Nanobody variants against a SnoaL-like domain-containing protein

Target, SnoaL-like domain-containing protein: MDPTRAAVEAHWRTSESGDSEAEHAIYSDDAILDYPQSGERFRGRTTIAAQRGGHPAERDFTVLRIVGSGNLWVSECIITYDGVPTYSVSVMEFAQEKVVHETQYFATTFGAPAWRIAIAEPMPGRRIEKA

Starting nanobody, numbered sequentially along the chain: EVQLVESGGGVVQPGGSLRLSCAASGFTSSIDEMYWYRQAAGIERELIATIFSSGTTFYVDSVKGRFTISRDNSENTMYLQMNSLRAEDTGLYYCARREYRRTGGLYWGQGTLVTVSS

Co-folded model of the target and the binder:
């Protein structure tokens, strides 16, 4: 297995188990985490760990897919916050086997609007959630 | 029965010092990442300091160099030494933690009030 993929898998496994220091071991000391939707930047592994560890909500993680090669990796997840699901995408850029920059997007669920229901089909194993 | 109890709050003049304590009981985990938050009137609770299980610490910029978080593992107690206190440090101070290997929400103490006024 690609050691970078193994590191990404370990990151999500330790996020799921709630092991904060293991979860954040993937980052370089000066790593940057960006949340473009809020405009927030967190500089440094310790800051990243603190803002995630201090989140007051109960969290559960489901990893949907990990894709990547070389120094660019993307993870798709569902993260629940107090039972409320959020889809997330984490784009990780590596140098020297550590994440140096991560960009993370979060999206709340939404219902399918009526104007296009007739042309959609459900994803495998899913029902279409109408608006 | 999980419990966190803060103590050590009080009234102090600007430039003064206080030491807050957070006594933890009933937790089963040996890993002990803990947090201090504060809440000023009319403002949502904000994270101000973290001590990780390794002993590594984190501080927000507004308290860096003035506050020191520490832990006594033998007494299951976390501390916040607050020096060079300012009026904007006034608020209700909470400690918080969760269980190791759990994704549950934070457990909170009831808070201890710190008032910095002349």
């Amino acid at each position: 297995m690609d050691p970078t993929r193994a590191a990404v898998e370990a990151h999500w496994r330790t996020s799921e188990s709630g092991d904060s220091e293991a979860e954040h071991a993937i980052y370089s000391d000066d790593a940057i985490l960006d949340y473009p939707q809020s405009g927030e930047r967190f500089r440094g592994r310790t800051t990243i760990a603190a803002q995630r560890g201090g989140h007051p909500a109960e969290r559960d993680f489901t990893v949907l897919r990990i894709v990547g090669s070389g120094n660019l990796w993307v993870s798709e997840c569902i993260i629940t916050y107090d039972g409320v699901p959020t889809y997330s995408v984490s784009v990780m850029e590596f140098a020297q086997e550590k994440v140096v920059h991560e960009t993370q997007y979060f999206a709340t669920t939404f219902g399918a609007p009526a104007w296009r229901i007739a042309i959609a089909e459900p994803m495998p194993g899913r029902r279409i959630e109408k608006a | 029965e999980v419990q966190l109890v803060e103590s050590g709050g009080g009234v102090v003049q600007p430039g003064g010092s206080l030491r807050l304590s957070c006594a933890a009981s009933g937790f089963t985990s040996s890993i002990d990442e803990m947090y201090w938050y504060r809440q000023a009137a009319g403002i949502e609770r904000e994270l101000i300091a973290t001590i990780f299980s390794s002993g590594t610490t984190f501080y927000v910029d507004s308290v860096k160099g003035r506050f020191t978080i520490s832990r006594d593992n033998s007494e299951n107690t976390m501390y916040l030494q607050m020096n060079s206190l300012r009026a904007e440090d006034t608020g209700l101070y909470y400690c918080a933690r969760r269980e190791y290997r759990r994704t549950g929400g934070l457990y909170w103490g009831q808070g201890t009030l710190v008032t910095v006024s002349s």

All structures and binding effects described here were computed, not measured.

Design 1. The starting nanobody received aspartate in place of Tyr35 (CDR1) and asparagine in place of Ser54 (CDR2). Tyr35 had rested on target Gly53 and Gly54, hydrogen-bonding to the Gly53 backbone, while Ser54 had bonded to target Glu21. The pair came out far behind the start in the prediction. No reliable binding mode emerged, perhaps because a short, charged aspartate could not cover the glycines as the ring had.

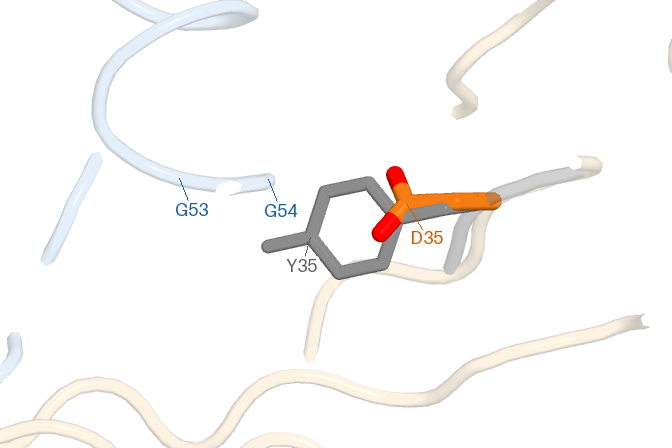
Aspartate in place of Tyr35, overlaid on the earlier pose by target Gly53 and Gly54, with the old side chain gray, the new one orange and target residues blue. The close-ups each come from a single predicted structure, whose polar contacts are dashed; the discussion ignores those that don't recur across predictions.

Design 2. Tyrosines went in place of Arg101 and Leu106 in CDR3. Arg101 had grazed target Ser17 and Gly18; Leu106 had lain against target Pro56, their backbones hydrogen-bonded. The predicted effect was strongly negative. The complex could not be modelled with confidence, and either bulky ring may have disturbed the loop.

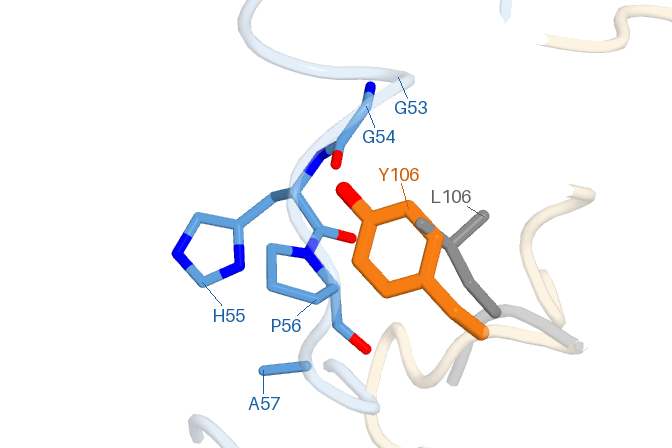
Tyrosine in place of Leu106, overlaid on the earlier pose by target Gly53 to Ala57.

Design 3. Serines stood in place of Tyr35, which had covered target Gly53 and Gly54, and Leu106, the partner of target Pro56. This was a far poorer predicted binder than the start. Its placement was uncertain, plausibly because small polar side chains buried too little surface.

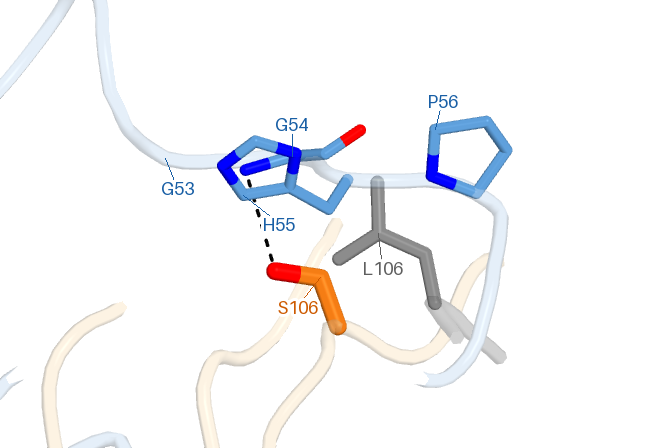
Serine in place of Leu106, near target Gly53 to Pro56.

Design 4. CDR2 took asparagine in place of Phe52 and tyrosine in place of Ser54. Phe52 had lain on the target's helical Thr46, Ala49 and Ala50, and Ser54 had bonded to target Glu21. The design was far inferior by the score. It had no dependable pose, and either lost nonpolar contact or crowding near Glu21 could have been responsible.

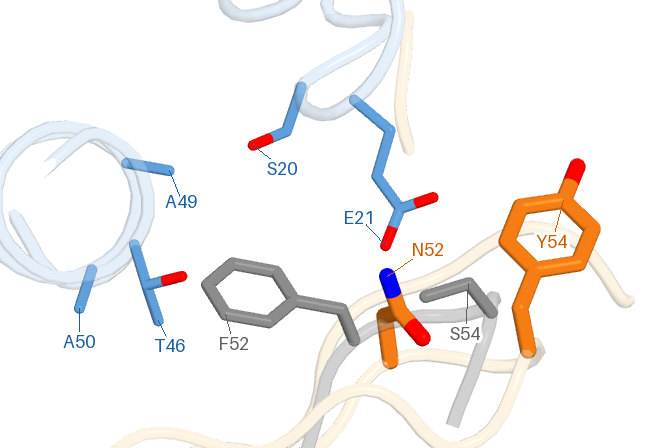
Asparagine in place of Phe52 and tyrosine in place of Ser54, overlaid on the earlier pose by target Glu21, Thr46, Ala49 and Ala50.

Design 5. The only swap was threonine in place of Leu106, which had leaned on target Pro56. It came out far behind in the prediction, with no settled binding mode. The position therefore mattered on its own, probably because the proline ring suited a longer, fully nonpolar partner.

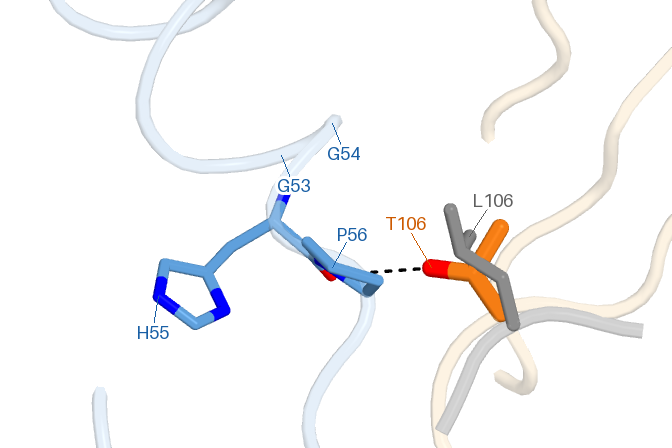
Threonine in place of Leu106, near target Gly53 to Pro56.

Design 6. Glutamine went in place of Glu33 (CDR1), a hydrogen-bond partner of target Ser20, and asparagine in place of Thr103 (CDR3), which had touched target Arg59 and bonded to its backbone. The predicted effect was negative. Gln33 kept the Ser20 bond and added one to the target's Ala49 backbone, while Asn103 left Arg59 for target Glu16 and Ser17. Binder Asp32 bonded to the Ser20 backbone but approached the target's acidic Asp19 and Glu21, and binder Leu47, Phe52 and Phe58 lost helix contacts. Repulsion and looser packing may have outweighed the new bonds.

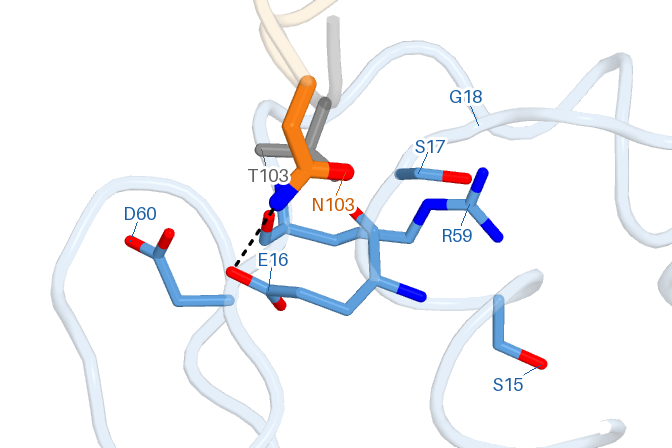
Asparagine in place of Thr103, near target Glu16, Ser17 and Arg59.

Design 7. This design had aspartate in place of Ser53 (CDR2), which had brushed target Glu21, and isoleucine in place of Leu106, beside target Pro56. It was a poorer predicted binder than the start. Asp53 set a negative charge next to Glu21, Ile106 touched Pro56 without the backbone bond, and binder Thr103 lost its bonds to target Arg59. Both charge repulsion and a shifted CDR3 were plausible causes.

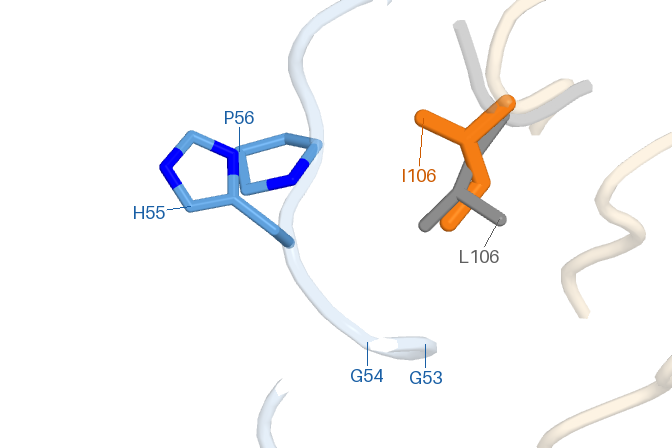
Isoleucine in place of Leu106, near target Gly53 to Pro56.

Design 8. Asparagine went in place of Thr50, a CDR2 residue in marginal contact with target Ala50. By the score, the result was far inferior. No trustworthy complex emerged, and so faint a contact did not explain the loss; threonine may have supported the nanobody's own structure.

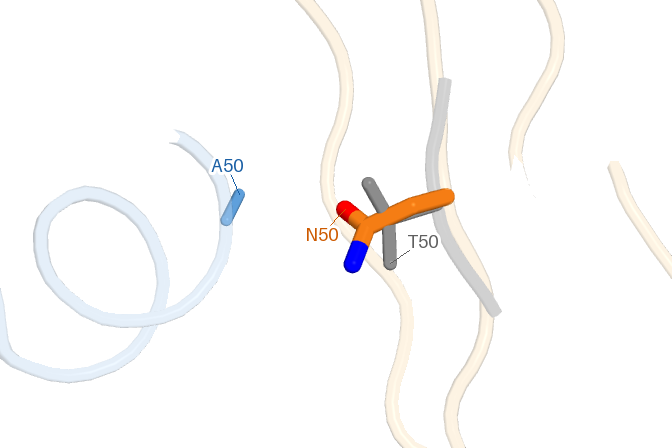
Asparagine in place of Thr50, near target Ala50.

Design 9. The swaps were asparagine in place of Phe58 (CDR2), which had covered target Thr46, Thr47 and Ala50, and arginine in place of Tyr100 (CDR3), which had bonded to target Asp19. The prediction put the pair far behind the start and left its pose unresolved. Arginine could in principle pair with Asp19, so the missing ring on the helix was a reasonable suspect, though it was not tested alone.

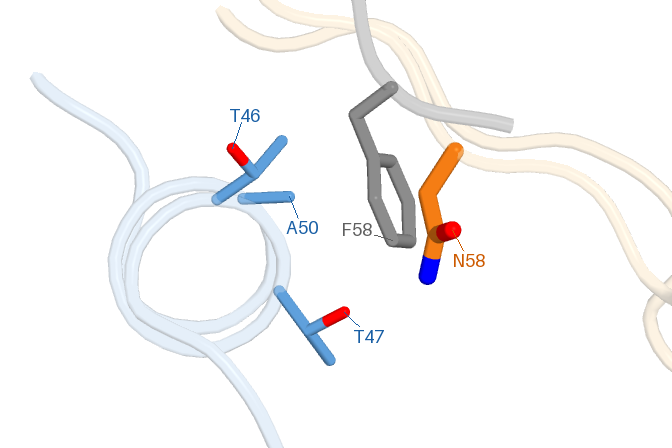
Asparagine in place of Phe58, near target Thr46, Thr47 and Ala50.

Design 10. CDR3 received tyrosine in place of Gly105, which had skimmed target Pro56, Ala57 and Glu58. The swap had a negative predicted effect. The ring added no firm contact, while binder Leu106 lost its backbone bond to Pro56 and framework Tyr37 its packing against target Gly54. The loop probably benefited from glycine's small size or flexibility.

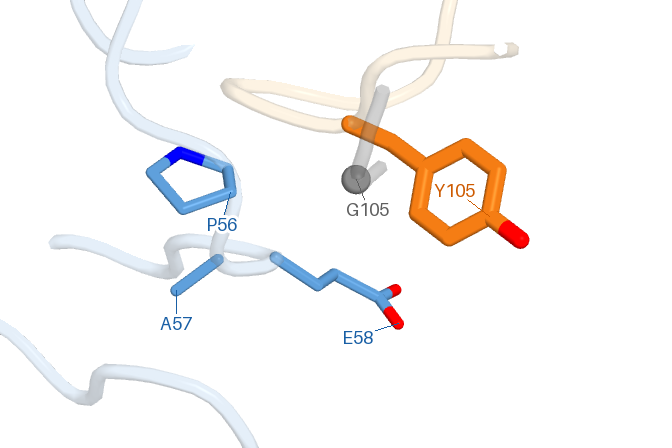
Tyrosine in place of Gly105, near target Pro56, Ala57 and Glu58.

Design 11. Threonine went in place of Ser53, at the edge of target Glu21, and asparagine in place of Thr103, the partner of target Arg59. The design came out ahead in the prediction and became the current lead, carrying both swaps forward. Thr53 still only brushed Glu21. Asn103 kept the backbone pairing and packing with Arg59, and bonded to its side chain and the target's Ser15 backbone; binder Arg98 also reached the target's Ala57 backbone. This wider network probably helped, but Asn103 had sat differently in design 6, so its value seemed to depend on the accompanying swap.

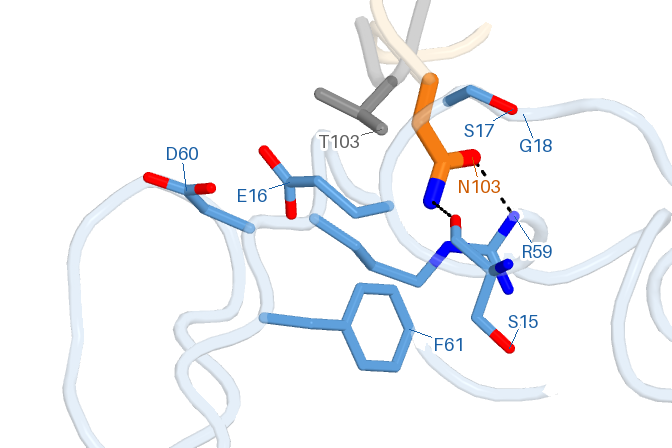
Asparagine in place of Thr103, near target Ser15, Glu16 and Arg59.

Design 12. Valine stood in place of Arg98 in CDR3. The arginine had hydrogen-bonded to the backbones of target Gly53, His55 and Ala57, close to the like-charged target Arg59. This was a far poorer predicted binder than the current lead, with no reliable pose. Those bonds, which a valine side chain could not supply, apparently mattered more than any repulsion.

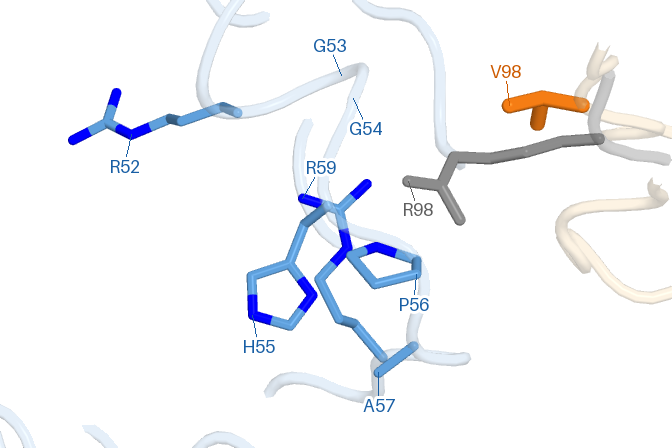
Valine in place of Arg98, overlaid on the earlier pose by target Gly53, His55, Ala57 and Arg59.

Design 13. Leucines went in place of Thr57 (CDR2), which had grazed target Thr46, and Arg98, with its bonds to the target backbone. The predicted effect was strongly negative, and the binding mode was uncertain. As with valine, the loss of arginine's hydrogen-bond donors was a likely cause, although Leu57 may have contributed.

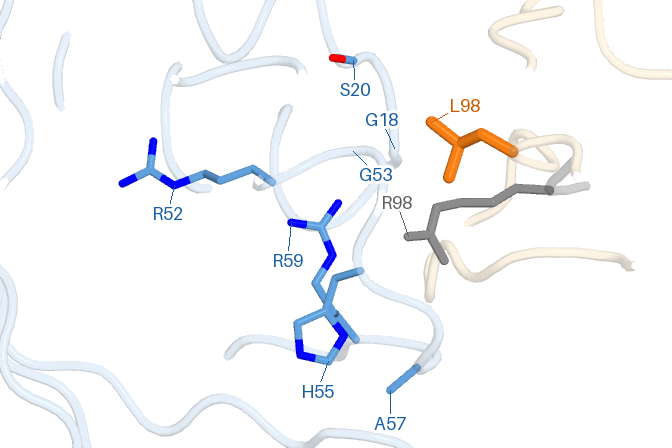
Leucine in place of Arg98, near target Gly53, His55, Ala57 and Arg59.

Design 14. The nanobody took serine in place of Phe58, which had rested on target Thr46, Thr47 and Ala50, and asparagine in place of Arg102 (CDR3), which had lightly touched target Ser17. It was far inferior to the current lead by the score and could not be placed confidently. Together with design 9, this suggested that the helix needed a broad nonpolar partner, though neither design isolated the swap.

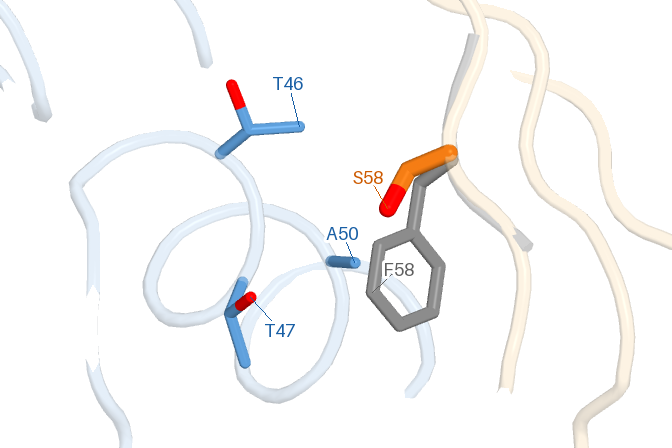
Serine in place of Phe58, overlaid on the earlier pose by target Thr46, Thr47 and Ala50.

Design 15. Serine went in place of Gly104, a CDR3 residue that had skimmed target Ala57 and Glu58. The result was a better predicted binder and became the current lead. Ser104 touched the same residues just as lightly, and binder Tyr37 lost its packing against target Gly54, so the contacts did not explain the gain. Serine may have stiffened the loop.

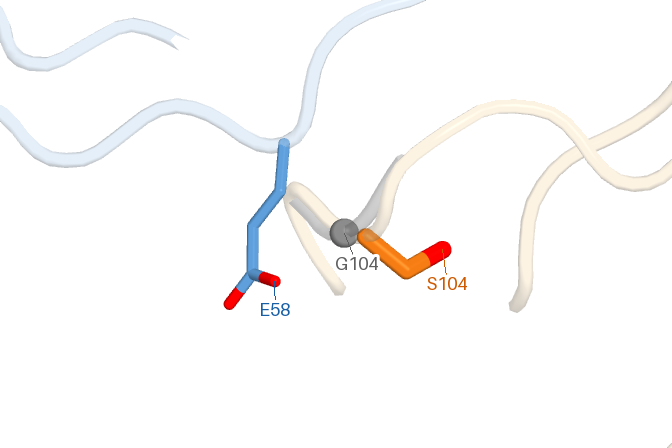
Serine in place of Gly104, near target Glu58.

Design 16. Methionine stood in place of Phe52, which had contacted target Glu21, Thr46, Ala49 and Ala50, and phenylalanine in place of Leu106, which had met target His55 and Pro56. The pair came out behind the current lead in the prediction. Met52 reached only the alanines, and Phe106 spread over target Gly54 to Ala57 without the backbone bond. Binder Arg98 and Tyr100 gained packing, but Ser54 lost its backbone bond to Glu21 and Asn103 its bond to target Ser15. The added surface apparently did not repay the lost contacts.

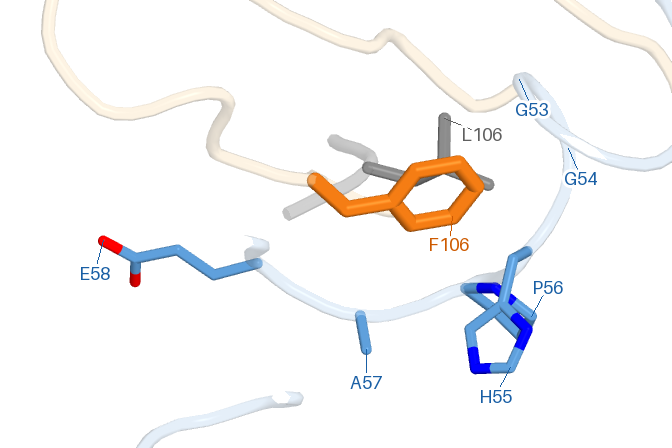
Phenylalanine in place of Leu106, near target Gly53 to Glu58.

Design 17. CDR3 received proline in place of Glu99 and histidine in place of Tyr100; neither old residue had held a steady target contact in the current lead. The predicted effect was positive, and both swaps were kept. Pro99 made no steady contact and His100 only grazed target Gly18 and Asp19, but binder Arg101 gained a backbone bond with Gly18 and Arg98 settled against target Arg59. Proline may have preshaped the loop, although the two swaps were not separated.

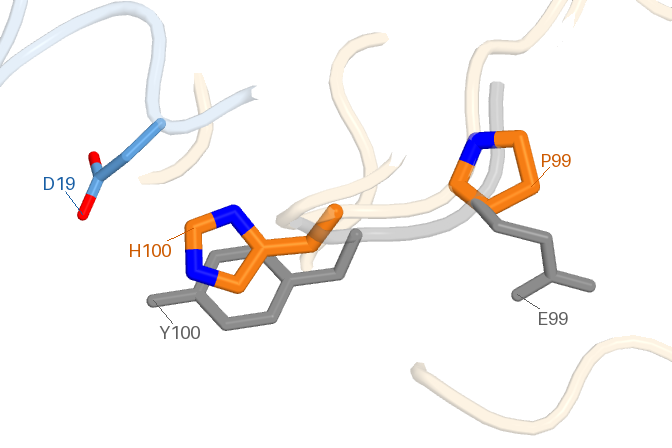
Proline in place of Glu99 and histidine in place of Tyr100, with target Asp19.

Design 18. Aspartate went in place of Ser54, which had bonded to target Glu21, and glycine in place of Arg101, which had paired with the target's Gly18 backbone and formed a salt bridge with its Asp19. The design fell far behind the current lead in the prediction. No convincing pose remained, plausibly because the swaps added an acid and removed a positive charge opposite an acidic patch.

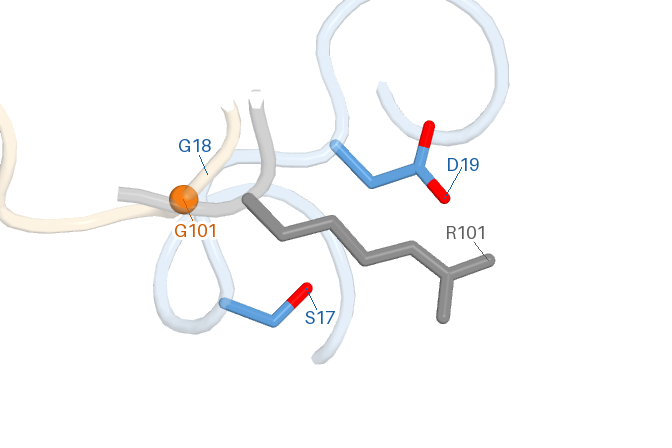
Glycine in place of Arg101, overlaid on the earlier pose by target Ser17, Gly18 and Asp19.

The best overall was design 17, a far better predicted binder than the start, with a confidently modelled interface. It carried Thr53, Pro99, His100, Asn103 and Ser104.

Final sequence: EVQLVESGGGVVQPGGSLRLSCAASGFTSSIDEMYWYRQAAGIERELIATIFTSGTTFYVDSVKGRFTISRDNSENTMYLQMNSLRAEDTGLYYCARRPHRRNSGLYWGQGTLVTVSS

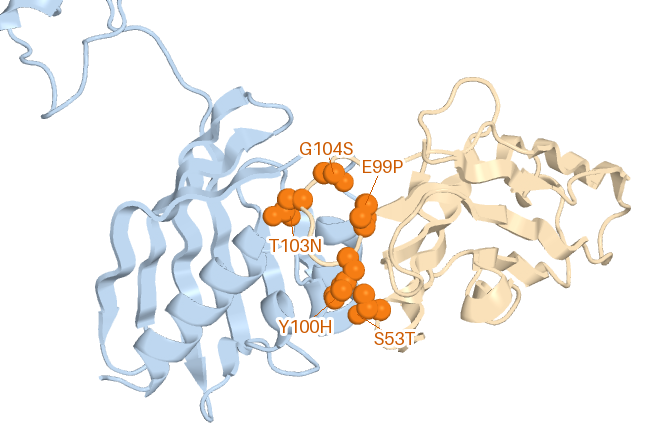
The whole final complex, with the target pale blue, the binder pale orange and side chains that differ from the start as orange spheres.

The predictions favored aromatic cover for the target's helical stretch from Thr46 to Gly54: binder Phe52 and Phe58 over its threonines and alanines, and Tyr35 over its glycines, with Tyr37 adding a hydrogen bond. Along the following target loop and strand, they favored binder Arg98 as a long donor to the backbone, Leu106 as a nonpolar fit for target Pro56, and Asn103, in the company of Thr53, as a polar partner for target Arg59. The target's Asp19, Ser20 and Glu21 were best met by the binder's positive Arg101 and by hydrogen bonds from Glu33, Thr53 and Ser54. Ser104 and the Pro99 and His100 pair were preferred despite little direct contact, possibly for loop shape.

The predictions disfavored designs with small polar residues replacing binder Tyr35, Phe52, Phe58 or Leu106, nonpolar residues replacing Arg98, acids facing target Glu21, asparagine at binder position 50 or tyrosine at 105. Of these losses, only those at positions 50, 98, 105 and 106 were supported by single swaps.